Designing a minibinder against a DUF4242 domain-containing protein

The surface this binder covers, on a DUF4242 domain-containing protein from Chloroflexota, takes in one face of a helix and the neighboring strands and loops. The 91-residue binder meets it with its third and fourth helices.

Target sequence: MPRFIAVHTLPYTEAQFMEMLKQPMPKPPRGVAWKQTYCSFADHKFFCEWESPDKEAIEQTFKAMNMPFEAIHPVRLFDVAKKKLEK

Starting binder: SRLSEEERREAERAIAEQEREIERLKREGGSAEEIIRSMKNREEKLERAGLASFVREFRENVEKLKDKLSRDAILGQAEMLLRILKRLVSQ

Structure prediction before any mutation:
């Protein structure tokens, strides 16, 4: 499954981020899944890992949520311990 | 701690006023500065509910980011904050 990193600049504090997660959310399309997020609350930056068939499905999800984003990058993960690029 | 009924209704009124103001600013093409100011005007009305600092932190972060966020992004984030506030007040 293709992996992407979405980059956001957002005004949330940690408390606000956690409360946002409690809001009703639209169900993502088949094959689109939010996996994890690196949160930099101090720099107002959020780096979200997604699995998706393509970038456009992620963009549509963000538009449905009215979520601004700076970029969506296709990525592969280099596992340092295994010295491997994951597929 | 739990809000009294008076405190809850006061907070609900302030949230409803902010919702109407956000809708007006969307319709009339209000600036980022007008949006930020509208949020500041509501902070005092949320003090008794213990939510003023929550809103202030958000507004202050939006002020820092106004040159990086579009007007539409600021409106969308303000609308999300209002959804969060509604949930918190109803608890």
């Amino acid at each position: 499954m293709p992996r992407f990193i979405a980059v956001h600049t957002l005004p949330y504090t940690e408390a606000q981020f956690m409360e946002m997660l409690k809001q009703p959310m639209p169900k993502p399309p088949r094959g689109v899944a939010w996996k994890q997020t690196y949160c930099s609350f101090a720099d107002h930056k959020f780096f979200c890992e997604w699995e998706s068939p393509d970038k456009e499905a992620i963009e549509q999800t963000f538009k449905a949520m009215n979520m601004p984003f700076e970029a969506i990058h296709p990525v592969r993960l280099f596992d340092v311990a295994k010295k491997k690029l994951e597929k | 701690s739990r809000l009294s009924e008076e405190e809850r209704r006061e907070a609900e009124r302030a949230i409803a006023e902010q919702e109407r103001e956000i809708e007006r600013l969307k319709r009339e093409g209000g600036s980022a500065e007008e949006i930020i100011r509208s949020m500041k005007n509501r902070e005092e009305k949320l003090e008794r509910a213990g939510l003023a600092s929550f809103v202030r932190e958000f507004r202050e972060n939006v002020e820092k980011l106004k040159d990086k966020l579009s007007r539409d992004a600021i409106l969308g984030q303000a609308e999300m904050l209002l959804r969060i506030l509604k949930r918190l007040v109803s608890q």

All structures and binding effects here are predicted from modelled interfaces, not measured. Each round mutates the template, the best binder so far, and is compared with it.

Round 1. Problem: Binder Phe58 rests against target Pro11, Tyr12 and Gln16, while binder Lys64 grazes target His44. Would tyrosine in place of Phe58 and isoleucine in place of Lys64 make predicted binding worse or better? Solution: Far worse. Tyr58 keeps only Pro11, and Ile64 makes no lasting contact. The added hydroxyl may fit poorly, though either mutation could be responsible.

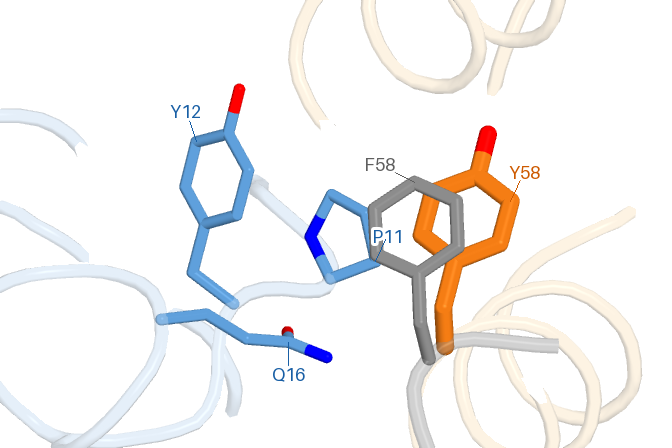
Tyrosine in place of Phe58 near target Pro11, Tyr12 and Gln16, with the old side chain gray, the new one orange and target residues blue. The close-ups each come from a single predicted structure, whose polar contacts are dashed; the text follows the consensus of the predictions, so the two can differ.

Round 2. Problem: Binder Val62 touches target Pro11, and binder Arg87 touches target Lys22. Would tryptophan in place of Val62 and glutamate in place of Arg87 improve on the template? Solution: No, a large predicted setback. The binder cannot be placed reliably. Tryptophan may be too bulky, or glutamate may repel target Glu19.

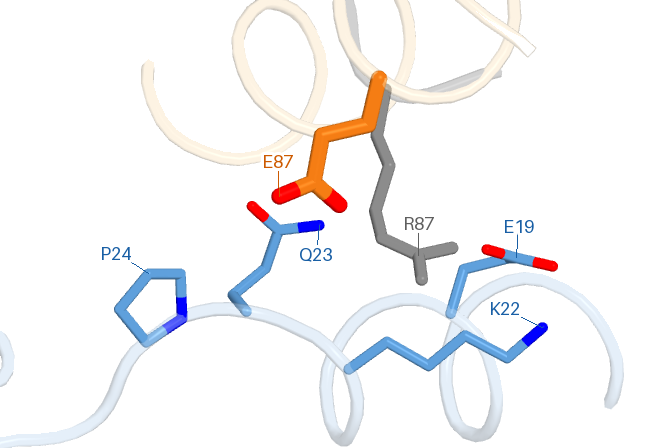
Glutamate in place of Arg87, overlaid on the earlier pose, near target Glu19, Lys22, Gln23 and Pro24.

Round 3. Problem: Binder Lys45 has no lasting target contact, while binder Arg87 lies against target Lys22. Would glutamine in place of Lys45 and serine in place of Arg87 make a stronger or weaker candidate? Solution: Stronger, by prediction, and this becomes the template. Ser87 hydrogen-bonds to target Glu19, while Gln45 stays clear. The new bond may help, but neither mutation is tested alone.

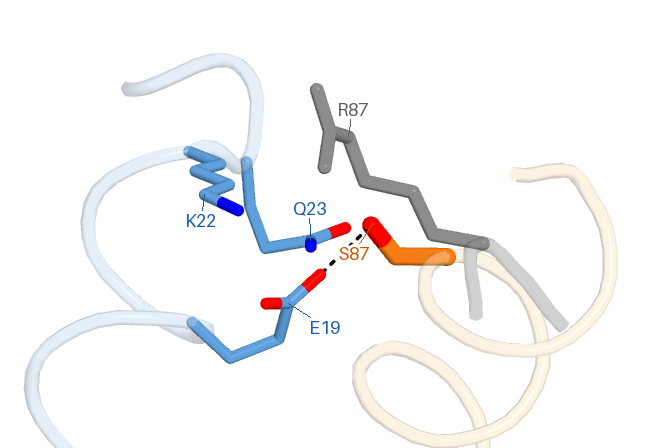
Serine in place of Arg87 near target Glu19, Lys22 and Gln23.

Round 4. Problem: Binder Phe54 contacts target Gln16, Phe58 covers target Pro11, Tyr12 and Gln16, and binder Gly76 skims target Asn66. What comes of serine in place of Phe54, methionine in place of Phe58 and tyrosine in place of Gly76? Solution: A large predicted reduction in binding. Ser54 retains only a backbone hydrogen bond to Gln16, Met58 keeps the same partners, and Tyr76 reaches target Asn66, Met67 and Pro68. Losing both phenylalanine rings may outweigh the added contacts.

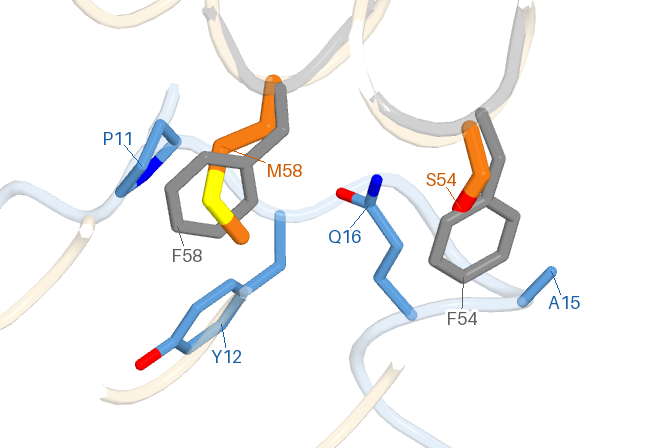
Serine in place of Phe54 and methionine in place of Phe58 near target Pro11, Tyr12, Ala15 and Gln16.

Round 5. Problem: Binder Asn61 hydrogen-bonds to the target's Pro11 backbone and touches its His44. Binder Arg83 brushes target Gln23 and Met65, and binder Ile84 meets target Gln16, Glu19 and Met20. Would glutamate in place of Asn61, histidine in place of Arg83 and threonine in place of Ile84 hurt or help? Solution: They hurt predicted binding badly, leaving the pose uncertain. Glutamate cannot donate asparagine's hydrogen bond and threonine offers less nonpolar surface, so both are suspects.

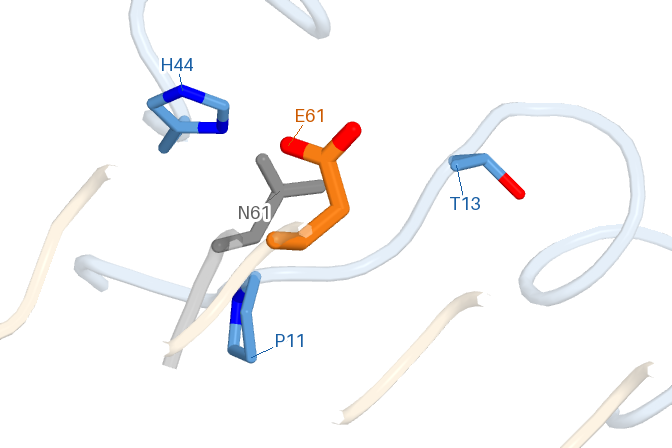
Glutamate in place of Asn61 near target Pro11, Thr13 and His44.

Round 6. Problem: Binder Leu65 nestles among target Thr9, Leu10, Pro11 and His44. Would tyrosine in place of Leu65 improve our hit? Solution: No, a large predicted setback from this mutation alone. No dependable complex emerges, suggesting that the niche cannot hold a long, hydroxyl-tipped ring.

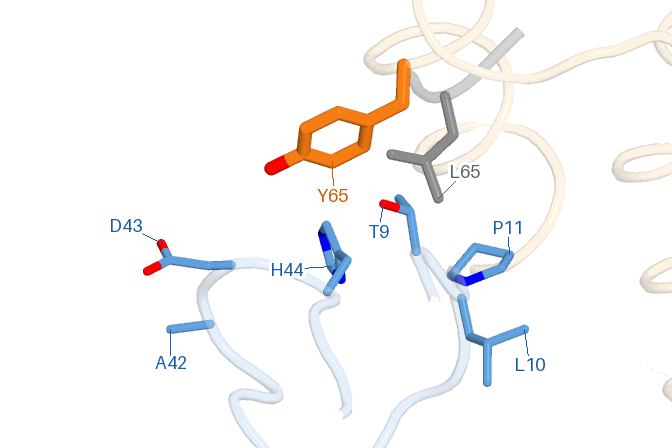
Tyrosine in place of Leu65 near target Thr9, Leu10, Pro11 and His44.

Round 7. Problem: Binder Val62 sits against target Pro11. Would leucine in place of Val62 make a stronger or weaker candidate? Solution: Stronger, the modelling suggests, and it is carried forward. Leu62 still touches only Pro11, while binder Ser87 loses its hydrogen bond and Met80 leaves target Tyr12. The contacts do not explain the gain, though a slightly larger nonpolar side chain may fit more snugly.

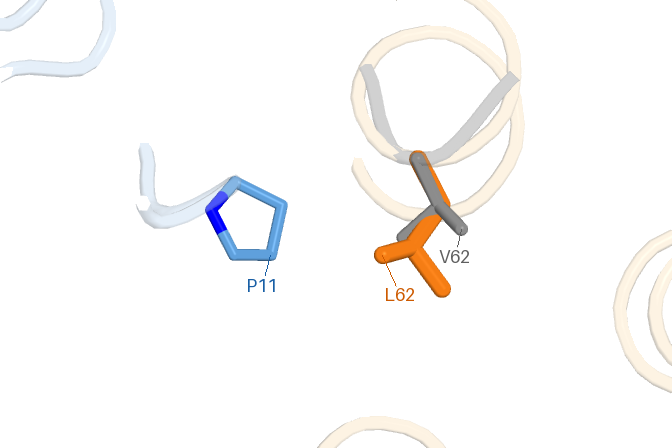
Leucine in place of Val62 beside target Pro11.

Round 8. Problem: Binder Glu79 only grazes target Asn66. What is the binding outcome of glutamine in place of Glu79? Solution: No meaningful predicted shift, so the template stays. Gln79 is equally peripheral, which probably makes the lost charge unimportant.

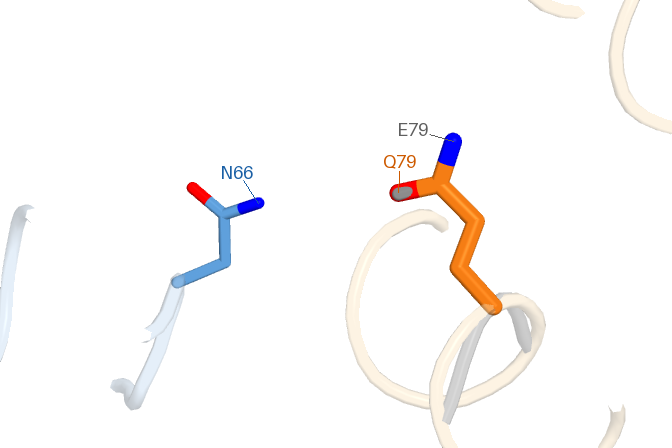
Glutamine in place of Glu79 near target Asn66.

Round 9. Problem: Binder Lys68 holds no steady contact, and binder Ser87 now just brushes target Gln23. Would arginine in place of both Lys68 and Ser87 make predicted binding worse or better? Solution: Neither. Arg68 hydrogen-bonds to target Thr9, and Arg87 forms a salt bridge with target Glu19. They also approach the target's positive Lys45 and Lys22, respectively, so attraction and repulsion may cancel.

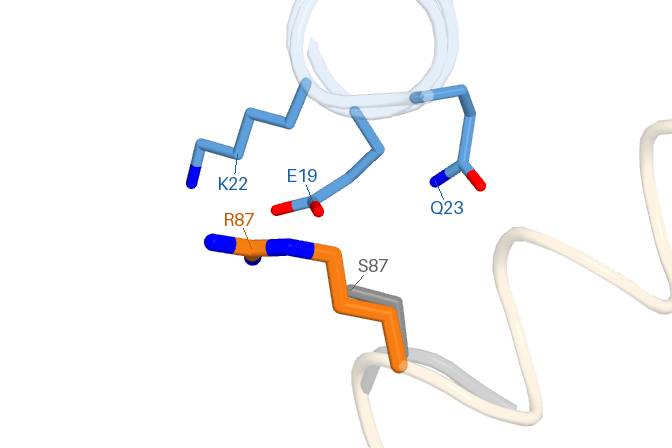
Arginine in place of Ser87 near target Glu19, Lys22 and Gln23.

Round 10. Problem: Binder Gln18 and Asn41 lie off the interface, and Ser87 skims target Gln23. Would glutamate in place of both Gln18 and Asn41, with arginine in place of Ser87, improve on the template? Solution: No, it is predicted to be a lateral change. Neither glutamate engages the target. Arg87 again pairs with target Glu19 beside Lys22, plausibly the same trade-off.

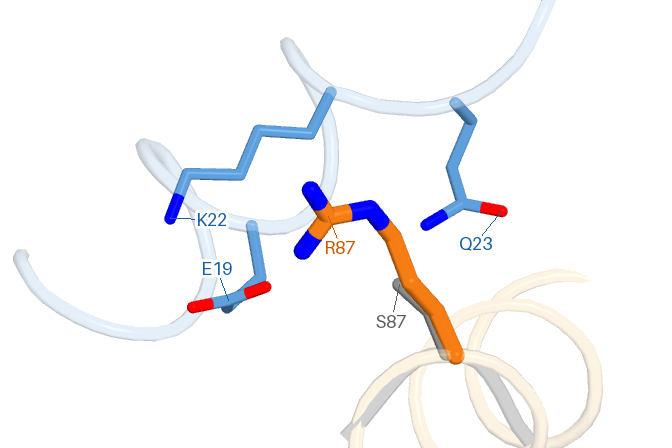
Arginine in place of Ser87 with target Glu19, Lys22 and Gln23.

Round 11. Problem: Binder Phe54 leans on target Gln16 and makes a backbone hydrogen bond to it, while binder Lys64 grazes target His44. Would alanine in place of Phe54 and leucine in place of Lys64 make a stronger or weaker candidate? Solution: Weaker, by prediction. Ala54 keeps only the hydrogen bond, and Leu64 remains marginal. As in round 4, the missing ring is a plausible cause.

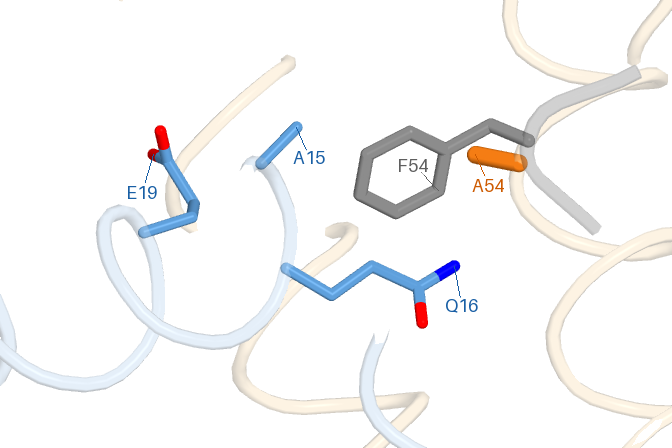
Alanine in place of Phe54 near target Ala15, Gln16 and Glu19.

Round 12. Problem: Binder Leu65 contacts target Thr9, Leu10, Pro11 and His44. Binder Arg83 hydrogen-bonds to the target's Pro24 backbone, and binder Leu88 touches target Glu19. What comes of isoleucine in place of Leu65, asparagine in place of Arg83 and tyrosine in place of Leu88? Solution: A predicted improvement, and all three enter the template. Ile65 keeps the same neighbors, Asn83 merely skims target Gln23, and Tyr88 adds a backbone hydrogen bond to Glu19. Binder Lys68, Leu69 and Met80 also gain contacts, suggesting closer seating overall, though no single mutation can be credited.

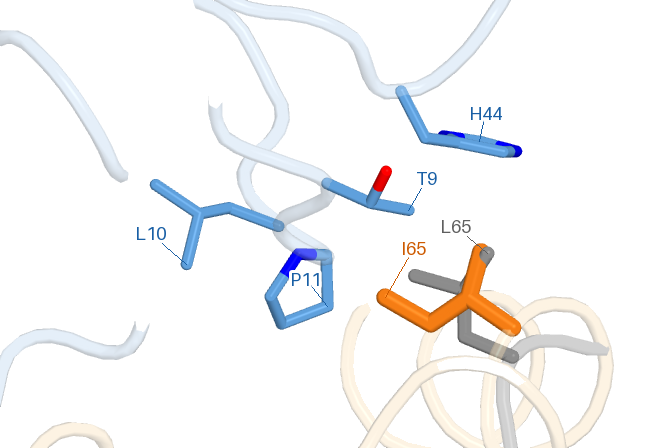
Isoleucine in place of Leu65 near target Thr9, Leu10, Pro11 and His44.

Round 13. Problem: Binder Asn61 bonds to the target's Pro11 backbone, while binder Leu69 and Ala73 touch target Pro68. Would valine in place of Asn61, serine in place of Leu69 and isoleucine in place of Ala73 make predicted binding worse or better? Solution: Far worse, with no trustworthy placement. Valine's side chain cannot hydrogen-bond, although a disturbed fit around Pro68 could also contribute.

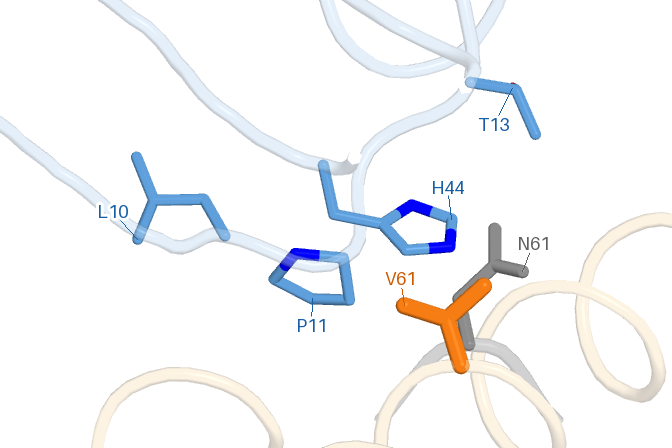
Valine in place of Asn61, overlaid on the earlier pose, near target Leu10, Pro11, Thr13 and His44.

Round 14. Problem: Binder Phe58 covers target Pro11, Tyr12 and Gln16, binder Leu69 meets target Pro68, and binder Glu79 brushes target Asn66. Would leucine in place of Phe58, phenylalanine in place of Leu69 and arginine in place of Glu79 improve our hit? Solution: No, a predicted setback. Leu58 and Phe69 keep their partners, but Arg79 disengages and binder Ala73 loses Pro68. Leucine may match the surface less well than phenylalanine's flat ring.

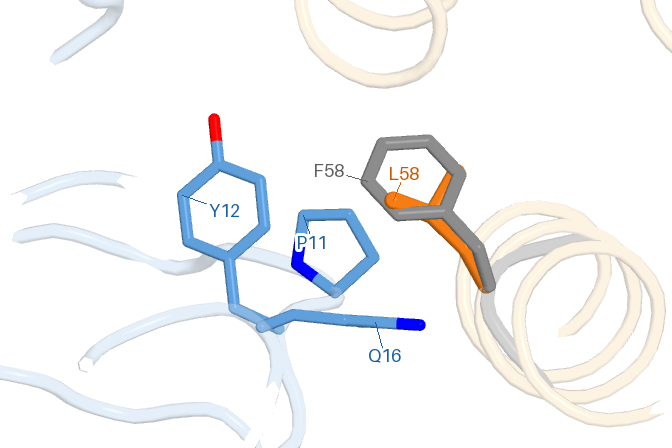
Leucine in place of Phe58 near target Pro11, Tyr12 and Gln16.

Round 15. Problem: Binder Ile84 touches target Gln16, Glu19 and Met20, and binder Ser87 again hydrogen-bonds to Glu19. Would tyrosine in place of Ile84 and histidine in place of Ser87 make a stronger or weaker candidate? Solution: Weaker, the modelling suggests. Tyr84 keeps only Glu19, His87 moves to target Gln23, and binder Met80 loses target Tyr12 and Met20. The larger side chains may prop the fourth helix away.

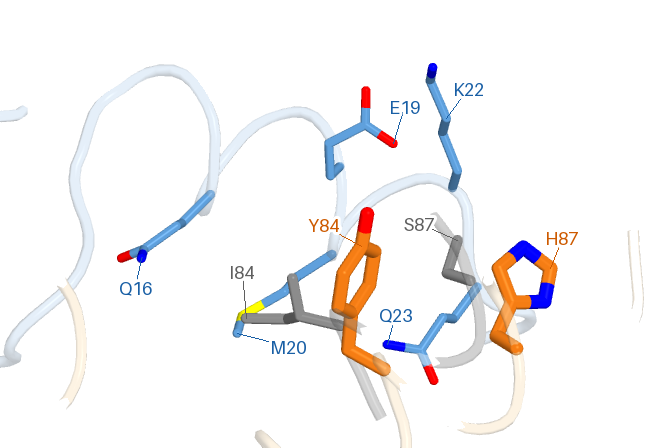
Tyrosine in place of Ile84 and histidine in place of Ser87 near target Gln16, Glu19, Met20, Lys22 and Gln23.

Round 16. Problem: Binder Asn61 and Gln77 flank target Pro11, hydrogen-bonding to its backbone and to target Tyr12, respectively. Binder Asn83 grazes target Gln23. What comes of glutamine in place of Asn61, valine in place of Gln77 and arginine in place of Asn83? Solution: A large predicted reduction. Gln61 bonds to target His44 instead, Val77 touches Tyr12 without bonding, and Arg83 stays peripheral. Losing both original hydrogen bonds is the likely cost.

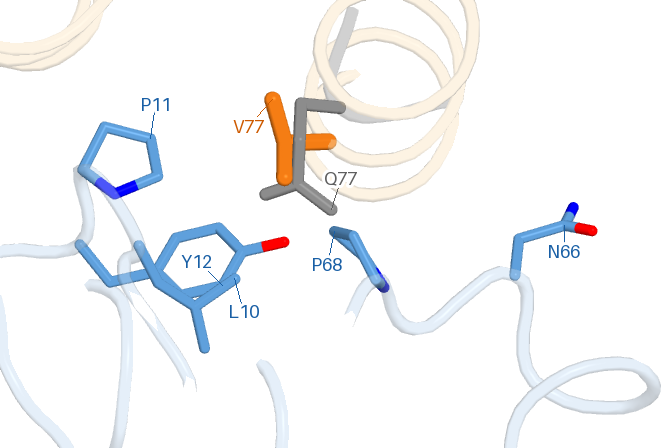
Valine in place of Gln77 near target Leu10, Pro11, Tyr12, Asn66 and Pro68.

The best design comes from round 12 and carries Gln45, Leu62, Ile65, Asn83, Ser87 and Tyr88. Its interface is modelled with confidence, and its predicted binding is far better than the starting binder's.

Final binder: SRLSEEERREAERAIAEQEREIERLKREGGSAEEIIRSMKNREEQLERAGLASFVREFRENLEKIKDKLSRDAILGQAEMLLNILKSYVSQ

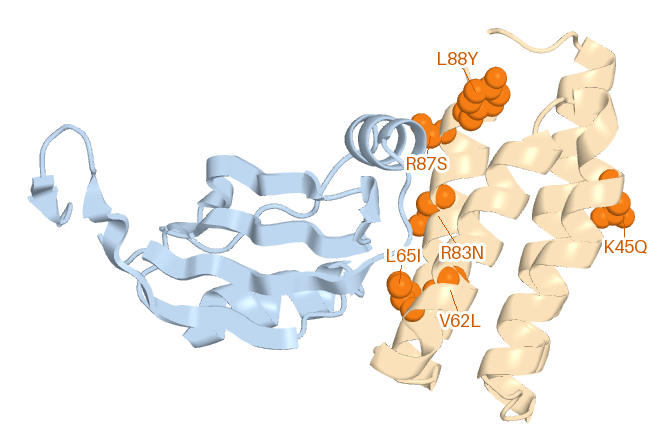
The final complex, with the target pale blue, the binder pale orange and side chains that differ from the start as orange spheres.

The predictions favor a close nonpolar fit around target Pro11 and Tyr12, with phenylalanine at binder position 58, leucine at 62 and isoleucine or leucine at 65. They also favor keeping binder Asn61 and Gln77 as hydrogen-bonding partners for this loop. Along the target's helix, they favor binder Phe54 against Gln16, Met80 and Ile84 over Met20, and Ser87 and Tyr88 beside Glu19. Most of these preferences are inferred from combined mutations.

The clearest thing to avoid is tyrosine at binder position 65. Variants that replace Phe54, Phe58, Asn61 or Ile84, or put tryptophan at 62, also fare worse in the predictions. Adding arginine at 68 or 87, close to target lysines, brings no predicted gain.